A binder that lies across a β-sheet must cover greasy and aromatic side chains while accommodating the charged and polar groups around them, which are costly to remove from water without a partner. The target here, a stress-response A/B barrel domain-containing protein from Actinomycetes, offered such a mixed surface of strands and adjoining loops. All structures and effects on binding were computed, not measured, and are at best reasonable guesses.

Target sequence: MIHHLLFFWFRKDASQADVEEVLAGMRSFATIPAVKSLSISENRDFPETSAPFTHAAVLTFDDVVGRNTYLADDLHQAVRRKAMSVLGELRTISVDTGRAAESVARDESRAPDGFSS

The starting design was a highly charged helical minibinder of 90 residues: HDEEDEEEEEEFREAMKEIIRDLIEMIENMRQLAREYLDEDDAEKMIKKLDQLDKILREMLKNPDLQTREVFVEAVMNVMQLEYIIDQKR

Structure prediction before any mutation:
Amino acid sequence: MIHHLLFFWFRKDASQADVEEVLAGMRSFATIPAVKSLSISENRDFPETSAPFTHAAVLTFDDVVGRNTYLADDLHQAVRRKAMSVLGELRTISVDTGRAAESVARDESRAPDGFSS
Amino acid sequence: HDEEDEEEEEEFREAMKEIIRDLIEMIENMRQLAREYLDEDDAEKMIKKLDQLDKILREMLKNPDLQTREVFVEAVMNVMQLEYIIDQKR
Repeated sequence: MIHHLLFFWFRKDASQADVEEVLAGMRSFATIPAVKSLSISENRDFPETSAPFTHAAVLTFDDVVGRNTYLADDLHQAVRRKAMSVLGELRTISVDTGRAAESVARDESRAPDGFSS
Repeated sequence: HDEEDEEEEEEFREAMKEIIRDLIEMIENMRQLAREYLDEDDAEKMIKKLDQLDKILREMLKNPDLQTREVFVEAVMNVMQLEYIIDQKR
């Protein structure tokens, strides 16, 4: 099973309508057959003044093929294009529970084809 | 049926614990970077936060009740928050 974690925040100049559009789009990823589960949460309990990451999402897939199918899905691609204009940062971490020896928390926190390369 | 769920949950816990150990190592590096790149007041505040996260991460390794996806995601996010803040000052 693949646990795909996303951490992000919205640019300060992003409109509330654009923010809501992107979040609704991300919630619609649950309709993609390869997506076994989806959750999106807002983290508002930061004790410090400049904590930038405000949101986390977790998607699960049966395997790498499922995750790659999701990444290539037209719905995902459309939402990703909109997100590129309104997110300040997006970091991703994939955890493969069938391959527990492969931790990627330190070096793989980049969006696939995301805002930062 | 229940055995399959327990095996899957155990595999998740083992994968999570490996990442938690990596995060603890990251926190030690982050203390050094905070001392090097932040001014004295900001470094002191940052080190207190890093010490709090270190405690939480070490407790997660010891306590199976804390070895859940929700707690894990929150811990990863908190470490990434502090890493980003320090990295902006390098």

The model could not place this design on the target with confidence. Each mutant carried one mutation in the binder and was compared with the best design so far, which at first was the starting design.

Swapping in Met77→Phe, in helix 3, left the binder with weaker predicted binding. Neither the methionine nor the phenylalanine version had a reliable position on the target, so no contact could account for the loss. Met77 was retained.

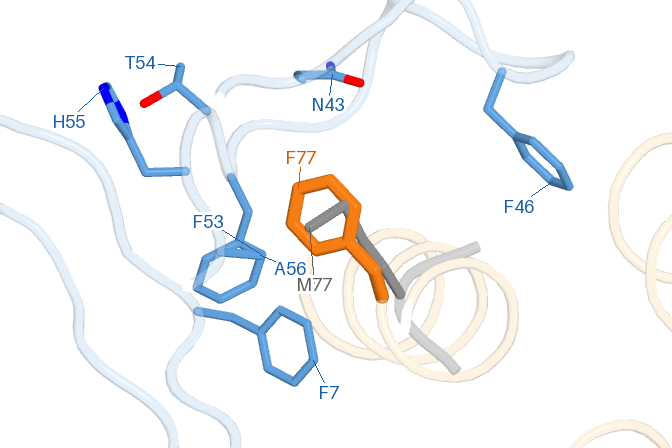
Met77→Phe is shown with target Phe7, Asn43, Phe53 and Ala56, with the old side chain in gray, the new one in orange and the target's residues in blue. Throughout, dashed lines are the polar contacts of just the one model drawn; the discussion ignores those that don't recur across predictions.

According to the prediction, Asp22→Glu in helix 1 made the binder no better or worse at holding the target. The glutamate, one methylene longer with the same charge, lay against target Val104, whereas the aspartate version had not docked reliably. That contact brought no evident benefit, and the mutation was not kept.

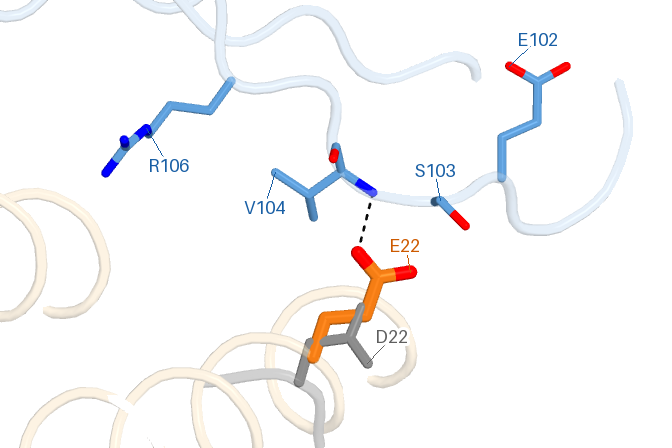
Asp22→Glu is shown with target Glu102, Ser103, Val104 and Arg106.

The Gln81→Glu mutant, altered in helix 3, was predicted to be an impaired binder. The mutation replaced a neutral amide with a negative carboxylate of nearly the same shape. Placement was uncertain both before and after, so the loss could not be traced to any target residue, and Gln81 stayed.

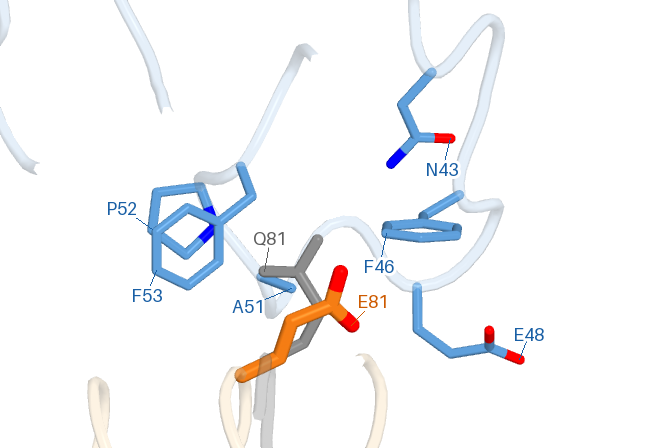
Gln81→Glu is shown with target Phe46, Glu48, Pro52 and Phe53.

With Gln81→Phe introduced, the computed affinity for the target fell. An aromatic ring at this position did no more than the carboxylate to settle the binder in one place. Neither charge nor bulk had helped, although no contacts were available to show why, and this mutation was also dropped.

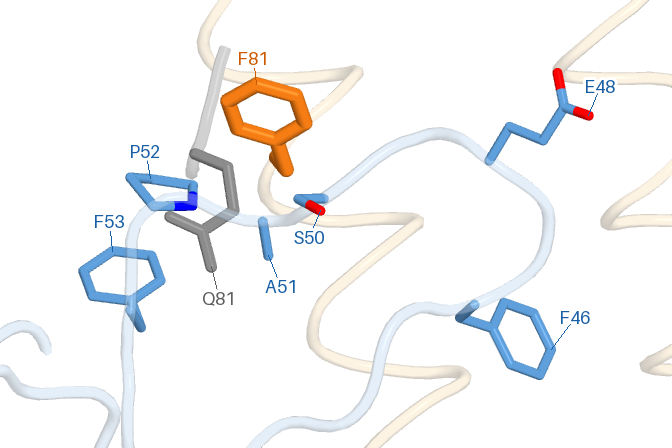
Gln81→Phe is shown with target Phe46, Ala51, Pro52 and Phe53.

Under Glu14→Arg, predicted affinity remained about that of the best design so far. Reversing this charge in helix 1 made the acidic binder less negative, but its position on the target remained unresolved. Glu14 was kept.

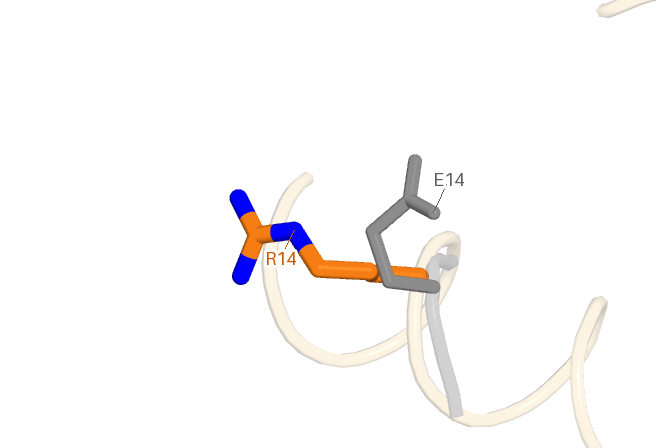
Glu14→Arg is shown, with no target residue close enough to be drawn.

The binder with Phe12→Met roughly matched the best design so far in modelled binding. A flexible hydrophobic chain replaced a rigid ring in helix 1, and neither version docked convincingly. The tie therefore said little about what this position would need in a bound complex, and Phe12 remained.

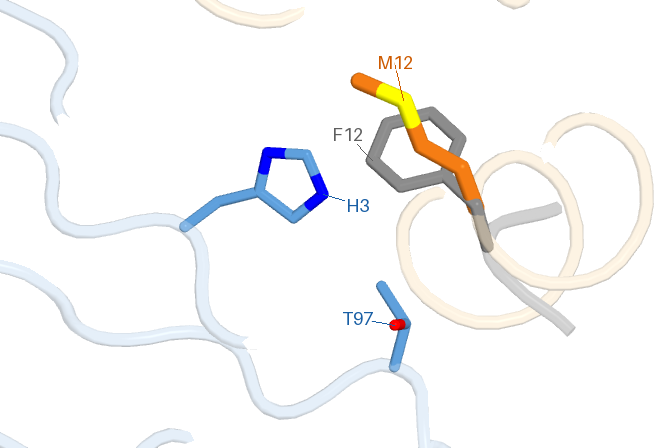
Phe12→Met is shown with target His3 and Thr97.

Swapping in Asn29→Leu, also in helix 1, gave a binder expected to be about equally good. The asparagine version had no dependable placement, and the leucine made no lasting contact with the target. Added hydrophobic surface presumably offered little without a partner to bury it against, and the mutation was not adopted.

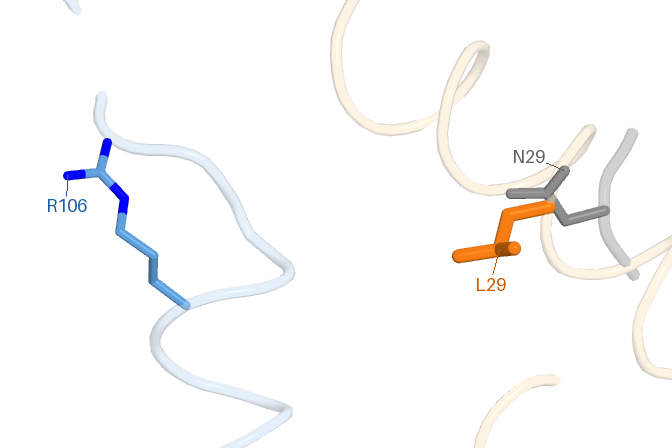
Asn29→Leu is shown with target Arg106.

In the prediction, Leu82→Phe left the binder's hold on the target essentially unchanged. This enlarged a hydrophobic side chain in helix 3, but the mutant was as hard to place as its parent. The starting design remained the best design so far.

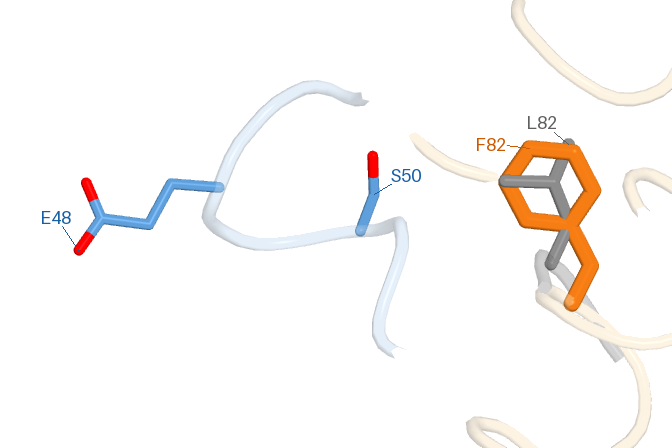
Leu82→Phe is shown with target Glu48 and Ser50.

The Met80→Phe mutant, altered in helix 3, was predicted to be a greatly improved binder. Where the methionine version had lacked a reliable position, Phe80 now packed against target Phe7, Phe53 and Arg91. A flat, rigid ring suits such neighbors, since it can meet other aromatic rings and lie along an arginine side chain, and it loses less freedom on binding than methionine does. It probably supplied the anchor that the helix had lacked. This mutant became the best design so far.

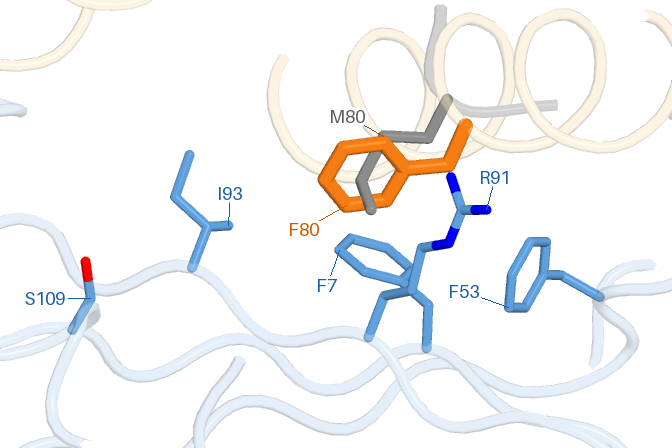
Met80→Phe is shown with target Phe7, Phe53, Arg91 and Ile93.

With Met77→Phe introduced again, now alongside Phe80, the predicted affinity fell sharply. Met77 had been nestled among target Phe7, Asn43, Phe53 and Ala56, and the mutant could no longer be placed with confidence. The likely reason was that this recess accepted a slender, bendable chain but not a broad ring. The same substitution thus had opposite effects at positions 77 and 80, about one helical turn apart. Met77 was retained.

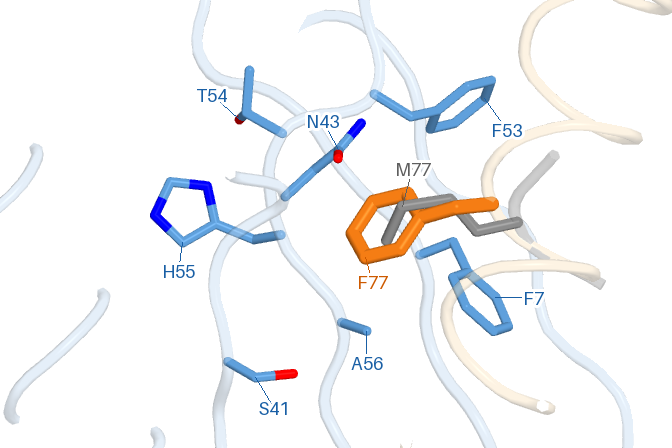
Met77→Phe is shown with target Phe7, Asn43, Phe53, His55 and Ala56.

With Glu74→Gln in helix 3, predicted affinity improved over the best design so far. The glutamate had made no persistent contact. The glutamine packed against target Asn43 and Asp45 and formed hydrogen bonds to Asn43 and the backbone of Arg44. An amide can donate hydrogen bonds and carries no charge for Asp45 to repel, which probably let it approach this loop.

Elsewhere, binder Met77 reached target His55, while binder Asn78 and Gln81 gained hydrogen bonds to target Asp45 and the Pro52 backbone, respectively. Binder Phe72 lost touch with target Val95, as did binder Val73 with target Leu5 and Phe7, suggesting a shift of the helix toward the loop. Gln74 was carried forward with Phe80.

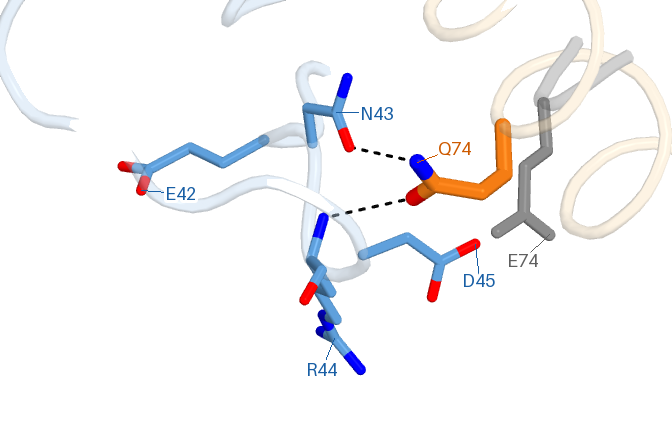
Glu74→Gln is shown with target Glu42, Asn43, Arg44 and Asp45.

The binder with Glu83→Asn fell far short of the best design so far in computed binding. Glu83, in helix 3, had formed a salt bridge with target Arg91, and without it the binder had no dependable placement. Asparagine is shorter and neutral, so it could not reproduce that pairing. The bridge may also have steadied Arg91 beside binder Phe80. Glu83 was kept.

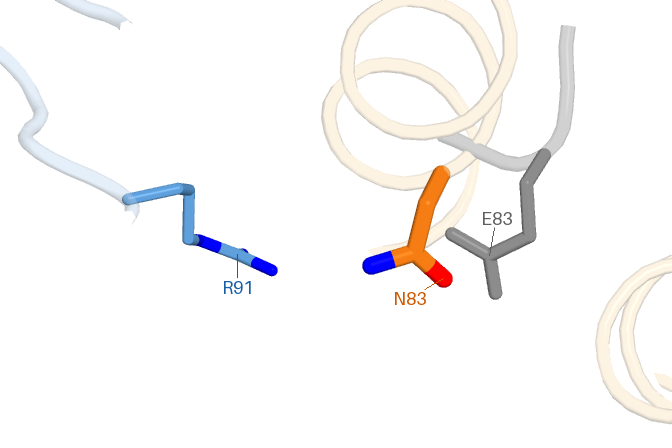
Glu83→Asn is shown with target Arg91.

Swapping in Gln81→Ser made the design a stronger binder in the prediction. The glutamine had rested on target Phe46 and Pro52, with a hydrogen bond to the Pro52 backbone. The serine instead packed against Ala51 and Pro52 and hydrogen-bonded to the backbone of Phe53. A small polar side chain probably let the helix sit closer to this loop, a reading consistent with the earlier losses for the larger glutamate and phenylalanine, although those arose before the binder had a settled position.

Binder Val73 also regained target Phe7 and reached Ala56, and binder Gln74 exchanged its hydrogen bond to target Asn43 for one to the Glu42 backbone. Ser81 joined Gln74 and Phe80 in the best design so far.

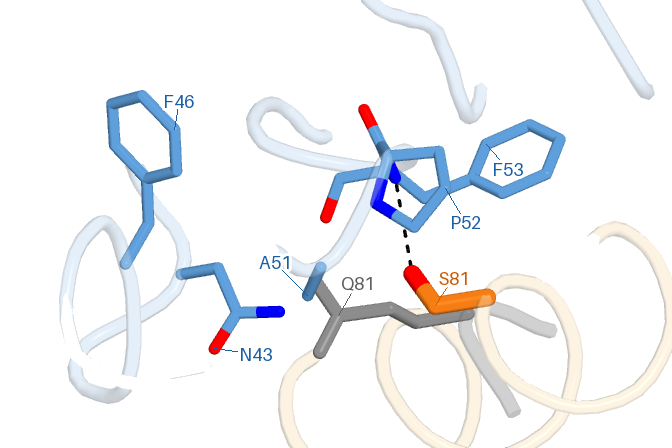
Gln81→Ser is shown with target Ala51, Pro52 and Phe53.

According to the prediction, Glu14→Leu neither strengthened nor weakened the hold on the target appreciably. Neither side chain engaged the target consistently, which fitted the earlier indifference to arginine here. Elsewhere, binder Glu70 gained a salt bridge with target Arg44, binder Asn78 touched target Phe46, and binder Gln74 stopped packing on target Asn43. These shifts had no clear net effect, and Glu14 stayed.

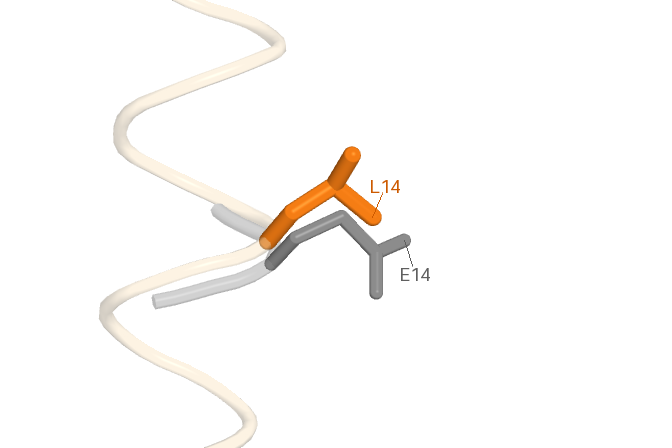
Glu14→Leu is shown, with no target residue close enough to be drawn.

The Met77→Thr mutant was predicted to be a severely impaired binder. Threonine kept contact with target Asn43 and Phe53 but no longer reached Phe7, His55 or Ala56. Binder Val73 also lost target Ala56, Gln74 lost its bond to the target's Glu42 backbone, and Ser81 lost target Pro52. The short, branched, polar side chain apparently left the recess underfilled. Together with the phenylalanine results, this suggested that position 77 needed both the reach and the flexibility of methionine, which was retained.

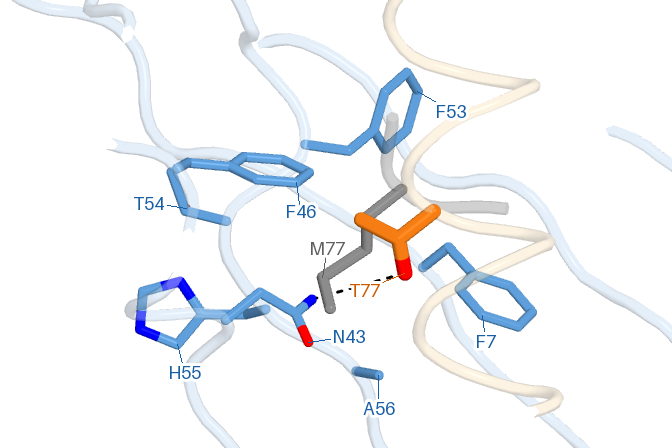
Met77→Thr is shown with target Phe7, Asn43, Phe53, His55 and Ala56.

With Val76→Lys introduced in helix 3, the modelled affinity dropped steeply. Valine had packed on target Phe7. Lysine kept that contact, reached Ile93 and formed a salt bridge with Glu108, and binder Asn78 and Tyr84 picked up target Phe46 and Glu89, respectively. However, binder Val73 lost target Phe7 and Ala56, and binder Met77 lost target Phe53. A long, charged side chain probably disturbed the hydrophobic center of the interface by more than the new contacts could repay. Val76 was kept.

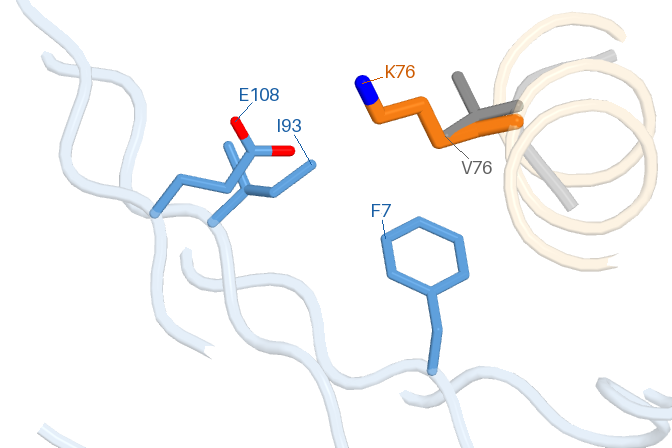
Val76→Lys is shown with target Phe7, Ile93 and Glu108.

The best design overall combined Met80→Phe, Glu74→Gln and Gln81→Ser. It had a confidently modelled interface and was predicted to bind far better than the starting design.

Final sequence: HDEEDEEEEEEFREAMKEIIRDLIEMIENMRQLAREYLDEDDAEKMIKKLDQLDKILREMLKNPDLQTREVFVQAVMNVFSLEYIIDQKR

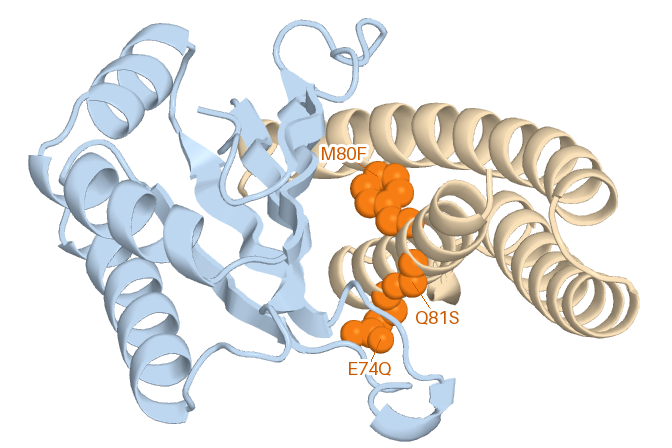
The final complex is shown with the target in pale blue, the binder in pale orange and the side chains that differ from the start as orange spheres.

For this target, the predictions favored a helix with a hydrophobic face centered on target Phe7 and Phe53. That face called for an aromatic ring at binder position 80, a long, flexible, nonpolar chain at 77, and a compact nonpolar one at 76, accompanied by Val73. Around it, the predictions favored a neutral amide at 74 for the target backbone at Glu42 and Arg44, a small hydroxyl side chain at 81 for the Phe53 backbone, and a glutamate at 83 for Arg91.

Other modelled contacts were less well tested. In helix 3, Arg69 and Phe72 lay on target Val58 and Leu5, Asn78 hydrogen-bonded to target Asn43 and Asp45, and Tyr84 and Ile85 covered target Pro52, with Tyr84 also reaching Trp9. From helix 1, Glu8, Glu11 and Phe12 gathered around target His3 and Thr97, and Ile19 met target Ile93.

The predictions argued against a ring or a short polar residue at binder position 77, a lysine at 76, an acid at 74, and a short neutral residue at 83. With less certainty, they also disfavored bulk or negative charge at 81. New contacts, even salt bridges, brought no predicted gain when the packing around target Phe7 and Phe53 suffered.